# Substitutions in a minibinder against bacterial acylphosphatase

The target is a bacterial acylphosphatase.

Target sequence: MRQSAGQPADAAGGGGAAGRSRTVRAVVSGRVQGVGFRYFCQQEASALGLVGSVSNLDDGTVEVLAQGPSDDVSRLIAWLYRGPRWAEVDDVLVEERAPGCLSGTTFEVAR

Starting binder sequence: SEEERRERLKDRIIRLAAQKSAVLRAYRRGEISRREAKRRLRRILARYYAALFELDPEYAQAVFEFEGPSIDAIADAALDQ

This is the structural model for those sequences.
């Protein structure tokens, strides 16, 4: 008679992606300056509970630094591909950063 | 057409944003006084918000209230950065 002893459950209940912190730098190109992008980005990111910043860069792009739960960061990135109503987004370049590397507690418009 | 009108408004808004940036650069380089920079910014910002308001009034109101409370305050904030 062969006996199968139960093995201890090895399932480390990894939190879902939503439970892990994610930090990104996103650079948004297109017709994205002069259309209120920073205002609406701040509204979206703040509603998602993210920390970070949004800035106009001298090359005509918009830079976004965003940190928070991975799913919420992904939702912000999806929003960046659309942008506010009167923007025309051509591309979003997303770069991962070390989780937790932003120290702020709010999402701000920087210059 | 209405689409052509919207495109002209969008292009005007982008040009006005570029003009704002040029005034701020000239001011930061010391090429114009704060008084002259503010005079130019007030005209640029008034035209910018008028164009944005014509394009989408509710959108424009939200952006202006975020930046506000007035054209003068927005200009002063830009010069003080």
């Amino acid at each position: 008679m062969r006996q199968s002893a139960g093995q201890p459950a090895d399932a480390a209940g990894g939190g879902g992606a939503a439970g892990r912190s994610r930090t990104v730098r996103a650079v948004v190109s297109g017709r994205v300056q002069g259309v209120g992008f920073r205002y609406f980005c701040q509204q979206e990111a703040s509603a998602l509970g993210l920390v970070g910043s949004v800035s106009n860069l001298d090359d005509g792009t918009v830079e976004v630094l965003a940190q928070g739960p991975s799913d919420d960061v992904s939702r912000l990135i999806a929003w960046l591909y659309r942008g506010p109503r009167w923007a025309e987004v051509d591309d979003v370049l997303v770069e991962e950063r070390a989780p937790g590397c932003l120290s702020g507690t709010t999402f701000e418009v920087a210059r | 057409s209405e689409e052509e009108r919207r495109e002209r408004l969008k292009d005007r808004i982008i040009r006005l944003a570029a003009q704002k940036s040029a005034v701020l650069r000239a001011y930061r380089r010391g090429e114009i006084s704060r008084r002259e920079a503010k005079r130019r910014l007030r005209r640029i910002l008034a035209r910018y918000y008028a164009a944005l308001f014509e394009l989408d009034p509710e959108y424009a109101q939200a952006v202006f209230e975020f930046e506000g409370p007035s054209i003068d305050a927005i200009a002063d904030a830009a010069l003080d950065q």

Every structure and binding effect described here is computed rather than measured.

## 1. K10->Q and L55->F

The first step makes two substitutions in the binder, K10->Q in helix 1 and L55->F in helix 2. K10 forms a salt bridge with target E88 while lying near the like-charged target R31, and L55 rests against target W86.

The pair is predicted to diminish binding, so the starting design remains the running best. The variant cannot be placed reliably on the target. Loss of the salt bridge or crowding of the tryptophan could be responsible.

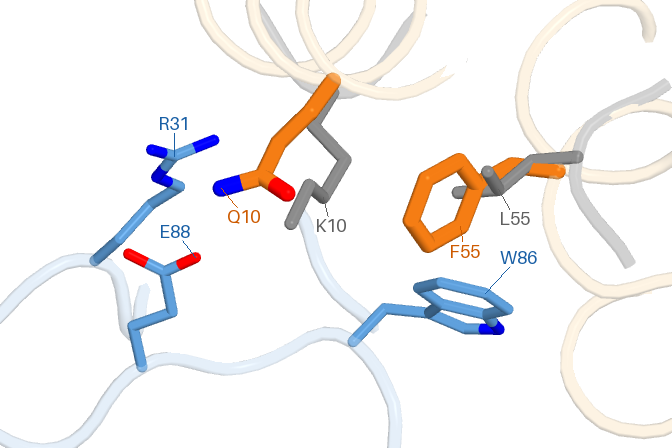
K10->Q and L55->F are overlaid on the earlier pose near target R31, W86 and E88, with old side chains gray, new ones orange and target residues blue. Each close-up shows one of several predicted models, with close polar atoms joined by dashes; a bond that most other predictions lack is treated as absent in the text.

## 2. I14->N and D56->L

I14->N puts an amide in helix 1, where isoleucine touches target R31. D56->L replaces a loop aspartate that pairs with target R85 and both hydrogen-bonds to and lies against target W86.

The calculation disfavors this variant, and neither substitution is kept. No dependable binding geometry emerges. Leucine cannot reproduce the polar interactions of aspartate, and asparagine offers less nonpolar surface than isoleucine, so both may contribute.

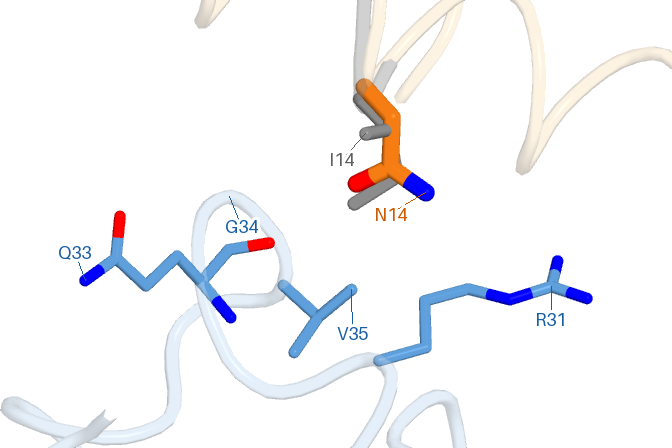
I14->N is superimposed on the earlier pose beside target R31, Q33, G34 and V35.

## 3. D56->F

D56->F alone exchanges the binder's acidic partner for target R85 and W86 for an aromatic ring.

Predicted binding diminishes, and the aspartate stays. The new contacts are uncertain, but the effect belongs to this one position. A ring beside a tryptophan and an arginine apparently does not compensate for a lost salt bridge and hydrogen bond.

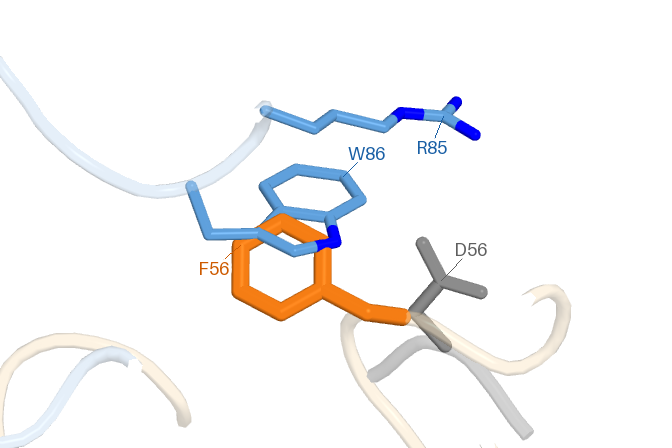
D56->F is laid onto the earlier pose next to target R85 and W86.

## 4. I14->L and V63->Y

This step combines I14->L, which shifts the branch point of the side chain touching target R31, with V63->Y in helix 3, where valine meets target F40.

The combination is disfavored by the calculation and is set aside. It yields no trustworthy model of the complex. Tyrosine may be too large for the space valine occupies, although an effect of the leucine cannot be excluded.

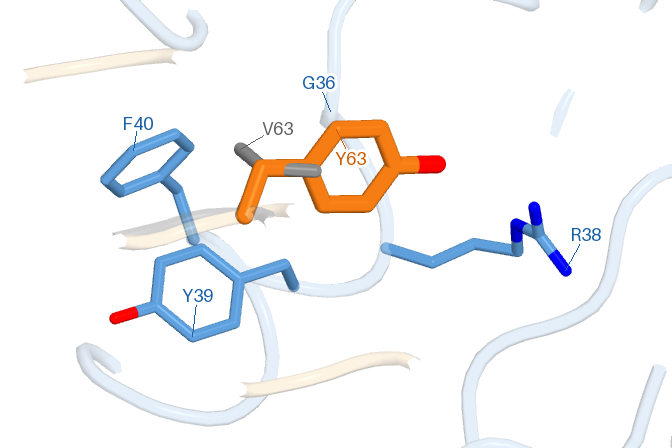
V63->Y is shown with target G36, R38, Y39 and F40.

## 5. A18->R and E67->Q

A18->R adds a positive charge to helix 1, and E67->Q removes a negative charge from helix 3. Neither original residue touches the target consistently in the starting design.

Together they are predicted to diminish binding, leaving the running best unchanged. The variant's position on the target is unresolved, and the original contacts do not explain the result.

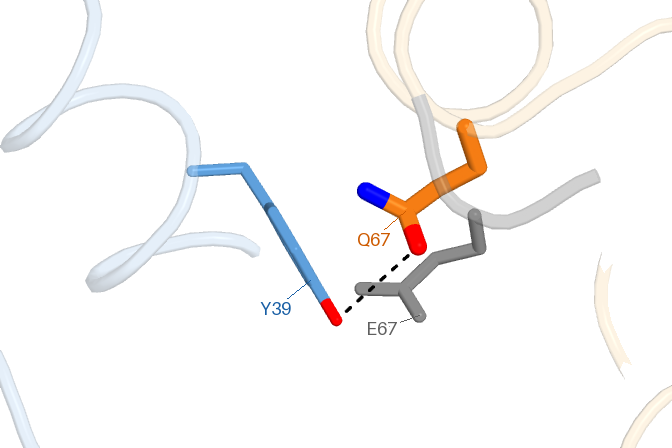
E67->Q appears alongside target Y39.

## 6. R6->H and S21->R

Both substitutions lie in helix 1. R6->H alters a residue that leans on target W86, while S21->R lengthens a serine with no stable target contact.

The calculation favors the pair, which is carried forward in the new running best. H6 keeps the tryptophan contact. R21 hydrogen-bonds to target Q33 and lies against target D58 and G60, and binder R28 gains a salt bridge with that aspartate. The reach of R21 plausibly extends the interface, though its effect is not separated from that of H6.

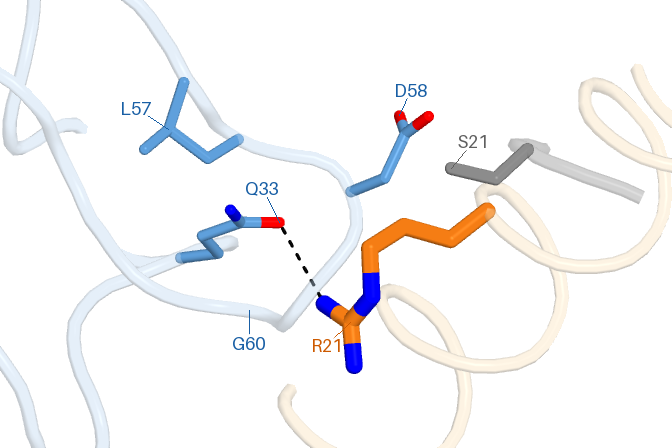
S21->R is drawn with target Q33, L57, D58 and G60.

## 7. K10->W

K10->W places a bulky, neutral indole in helix 1. In the running best, the lysine lies along target W86 and forms a salt bridge with target E88.

This substitution is predicted to diminish binding sharply, so K10 is retained. No reliable bound arrangement is found. Lysine probably suits the site because its slender chain fits beside the target's tryptophan while its charged tip reaches the glutamate.

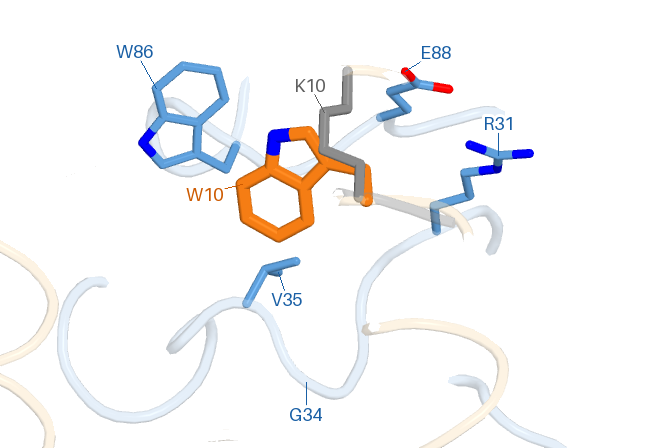
K10->W is overlaid on the earlier pose among target R31, G34, V35, W86 and E88.

## 8. I14->F

I14->F introduces an aromatic ring at the helix 1 position where isoleucine contacts target R31.

The substitution is predicted to boost binding greatly and joins the running best. F14 keeps the contact with target R31 and also reaches target Q33 and V35, while binder Y59 loses its contact with target P84. The broad ring likely covers this stretch of strand and loop more completely than isoleucine can.

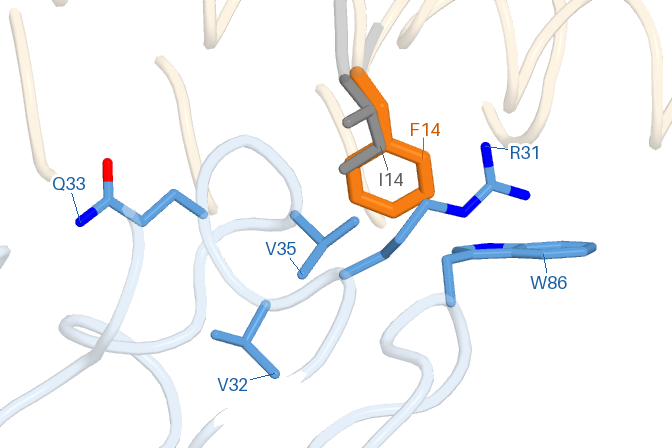
I14->F is shown against target R31, V32, Q33, V35 and W86.

## 9. F14->E and F66->T

F14->E puts a carboxylate in place of the ring spanning target R31, Q33 and V35. F66->T shortens a helix 3 residue that touches target Y39 and V109.

The calculation strongly disfavors the variant, and both phenylalanines stay. E14 forms a salt bridge with target R31 but gives up the ring's other contacts, and T66 reaches only target Y39. Binder K10 also loses its packing against target W86 and E88. The new charge pair seems a poor exchange for the lost nonpolar contact, although the cost cannot be divided between the sites.

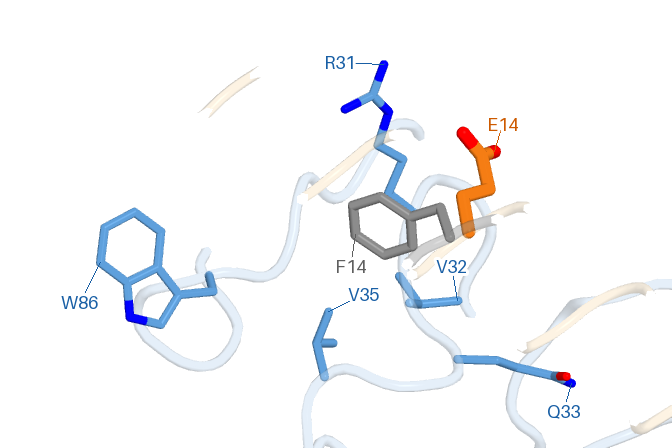
F14->E is pictured with target R31, V32, Q33, V35 and W86.

## 10. A17->T and D56->Y

A17->T enlarges a helix 1 alanine that only grazes target Q33 and G34. It is paired with D56->Y, at the loop residue that engages target R85 and W86.

Predicted binding diminishes steeply, and the running best stands. The complex is too uncertain for new contacts to be read. The result agrees with step 3, where another aromatic residue replaces D56, but the branched threonine may also crowd the target loop.

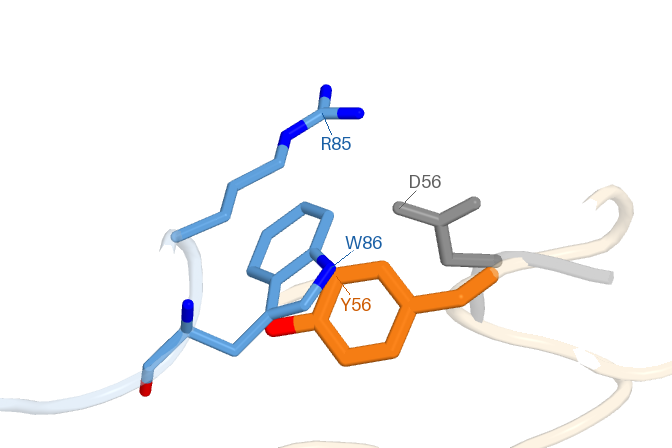
D56->Y is superimposed on the earlier pose beside target R85 and W86.

## 11. R28->E and D56->Y

Here D56->Y, again facing target R85 and W86, accompanies R28->E in helix 1. R28 forms a salt bridge with target D58 and sits near the positive target R111.

This pair is heavily disfavored by the calculation and is dropped. It has no well-defined placement on the target. Each substitution removes one partner of a salt bridge, and E28 could repel target D58. The tyrosine shared with step 10 is a plausible common cause, but neither step isolates it.

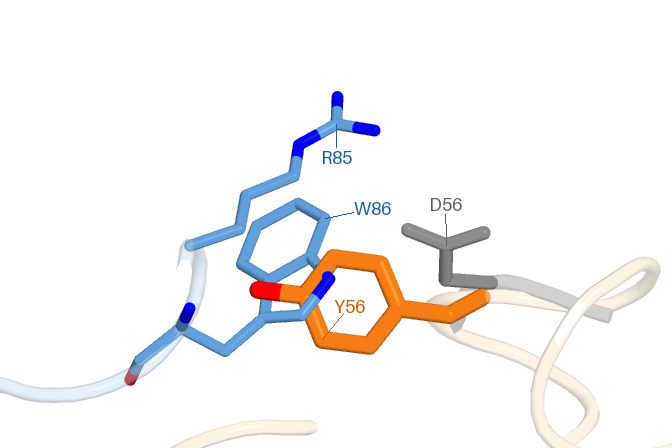
D56->Y from this variant is laid onto the earlier pose with target R85 and W86.

## 12. I13->Q and R21->N

Two amides enter helix 1 through I13->Q and R21->N. I13 sits against target G34, while R21 hydrogen-bonds to target Q33 and touches target G60.

The substitutions are predicted to diminish binding substantially, and neither is adopted. Without a credible model of the complex, the reasons are tentative. Asparagine may be too short to reach the arginine's partners, and glutamine may cover the target glycine less well than isoleucine.

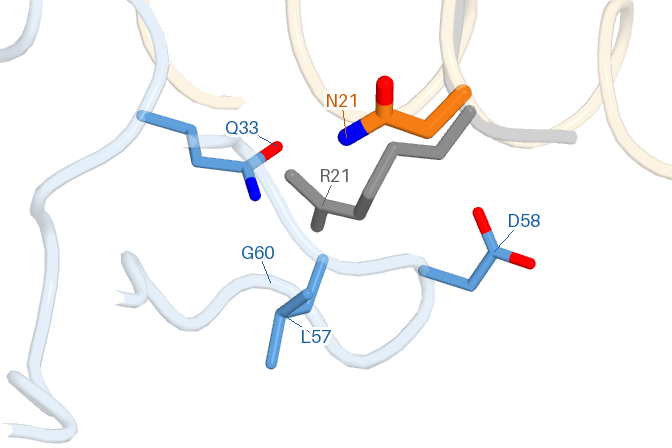
R21->N is overlaid on the earlier pose near target Q33, L57, D58 and G60.

## 13. K10->Y and F14->Q

K10->Y replaces the lysine that touches target W86 and pairs with target E88. One helical turn away, F14->Q replaces the ring lying over target R31, Q33 and V35.

The calculation disfavors this design by a wide margin, so K10 and F14 remain. Y10 still touches both of the lysine's partners and hydrogen-bonds to the backbone of target W86. Q14 contacts target R31 and hydrogen-bonds to the backbone of target Q33, while binder H6 loses its tryptophan contact. The added hydrogen bonds apparently do not repay the combined loss of a salt bridge and the phenyl ring's packing.

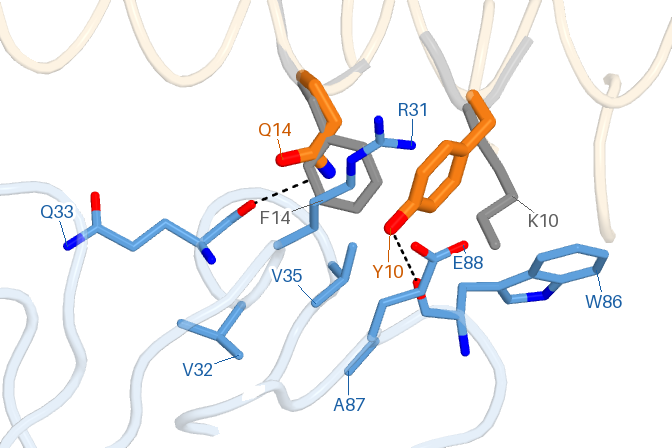
K10->Y and F14->Q are shown with target R31, Q33, V35, W86 and E88.

## 14. R28->H and F66->M

R28->H changes the helix 1 arginine that pairs with target D58 near target R111. F66->M puts a flexible, nonpolar chain where the ring meets target Y39 and V109.

Predicted binding is essentially unchanged, and the running best is kept. H28 has no persistent target contact, and M66 touches only target Y39. The salt bridge thus appears dispensable, perhaps because removing the arginine also relieves repulsion from target R111. Methionine may be an adequate stand-in for the ring, though opposing effects could be cancelling.

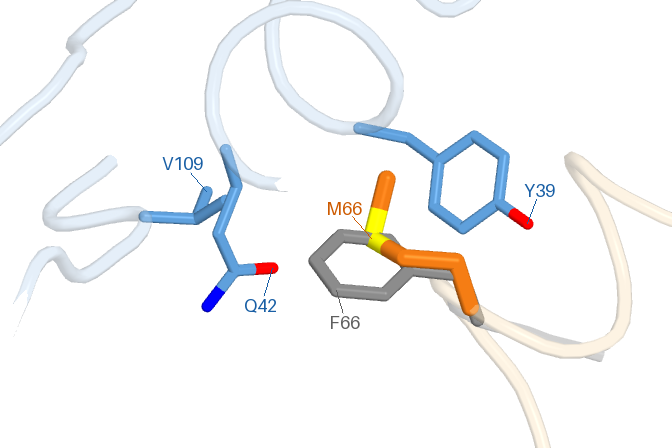
F66->M is drawn beside target Y39, Q42 and V109.

## 15. E7->H and Q81->Y

E7->H removes a helix 1 negative charge that lies near target E88. Q81->Y alters the binder's last residue, which rests on target R111.

The calculation is indifferent to the pair, and it is not carried forward. H7 makes no lasting contact, and Y81 rests on the same arginine as the glutamine does. Neither residue gains a partner, which may account for the similar outcome.

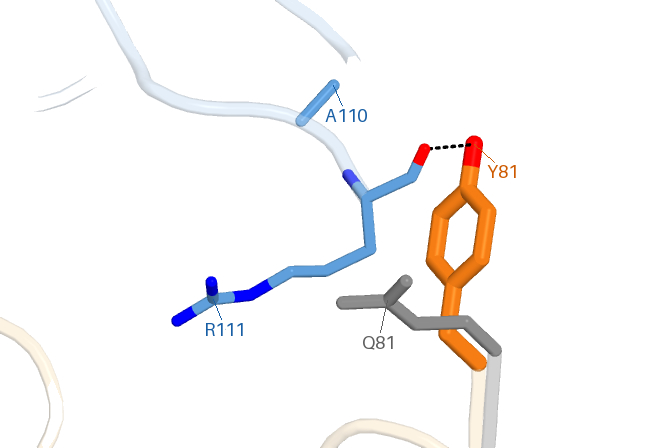
Q81->Y appears with target A110 and R111.

## 16. H6->Q and Y48->T

H6->Q changes a helix 1 neighbor of target W86. Y48->T shortens a helix 2 residue that lies against target G34 and hydrogen-bonds to its backbone.

The pair is predicted to boost binding, and both substitutions enter the running best. Q6 maintains the tryptophan contact, whereas T48 only brushes the glycine. Elsewhere, binder A17 settles against target Q33 and binder Y59 regains target P84. Removing the bulky tyrosine may let the binder seat more closely, but the direct contacts do not explain the gain, and neither substitution is tested alone.

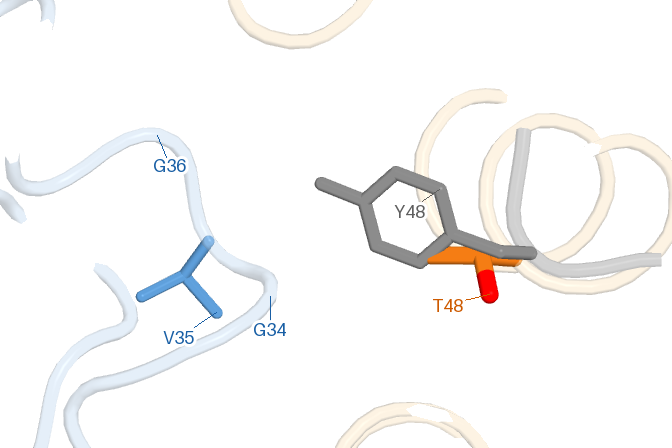
Y48->T is shown near target G34, V35 and G36.

## 17. L55->W and Q81->W

L55->W and Q81->W install tryptophans in helix 2 and at the C terminus. L55 contacts target W86, and Q81 contacts target R111.

The variant is strongly disfavored by the calculation and is not retained. Each tryptophan keeps its predecessor's partner, but binder Q6 loses target W86, binder Y59 loses target P84, and binder R25 loses a hydrogen bond to the backbone of target D58. These scattered losses suggest that the added bulk shifts the binder. Position 55 is the likelier source, given steps 1 and 15, although all of this evidence comes from paired substitutions.

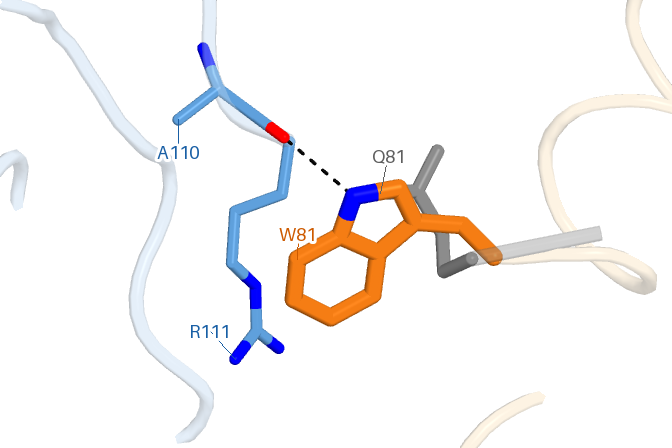
Q81->W is pictured beside target A110 and R111.

## The final design

The best design overall is that of step 16, which the calculation favors greatly over the start. Its net substitutions are R6->Q, I14->F, S21->R and Y48->T.

Final binder sequence: SEEERQERLKDRIFRLAAQKRAVLRAYRRGEISRREAKRRLRRILARTYAALFELDPEYAQAVFEFEGPSIDAIADAALDQ

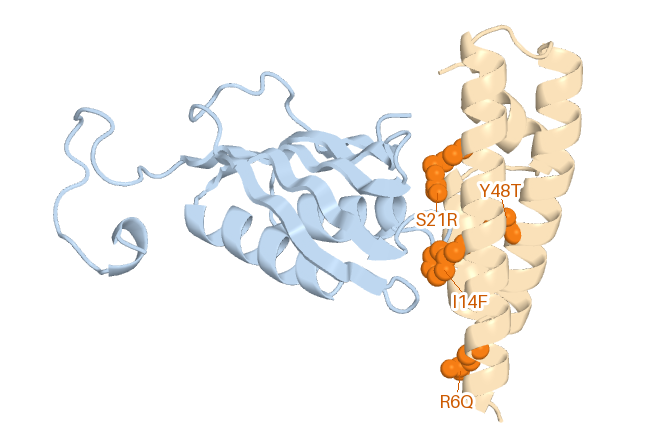
The final complex is shown with the target pale blue, the binder pale orange and the side chains that differ from the start as orange spheres.

## What the target wants from a binder

The predictions most clearly favor three binder residues, each supported by a single substitution. Phenylalanine at position 14 covers target R31 and V35. Aspartate at 56 pairs with target R85 and hydrogen-bonds to target W86. Lysine at 10 lies along the same tryptophan and pairs with target E88.

Paired substitutions give more tentative support to arginine at 21, reaching target Q33, and to moderately sized aliphatic residues at 13, 55 and 63, against target G34, W86 and F40 respectively. Threonine at 48 is favored together with glutamine at 6, and position 66 appears to accept phenylalanine or methionine against target Y39. In the final model, binder Y59 bridges target V35, F40 and P84 to W86, and binder D11 pairs with target R31, but neither is varied. Binder E67 forms salt bridges with target R38 and R111. Positions 7, 28 and 81 appear to tolerate some change.

The predictions disfavor hydrophobic or aromatic replacements for D56 and neutral replacements for K10. Designs with polar residues at 14 or aromatic residues at 55 or 63 also fare poorly, although each carries a second substitution. Overall, they favor close nonpolar cover of target R31 to V35 combined with charge pairs on either side of target W86.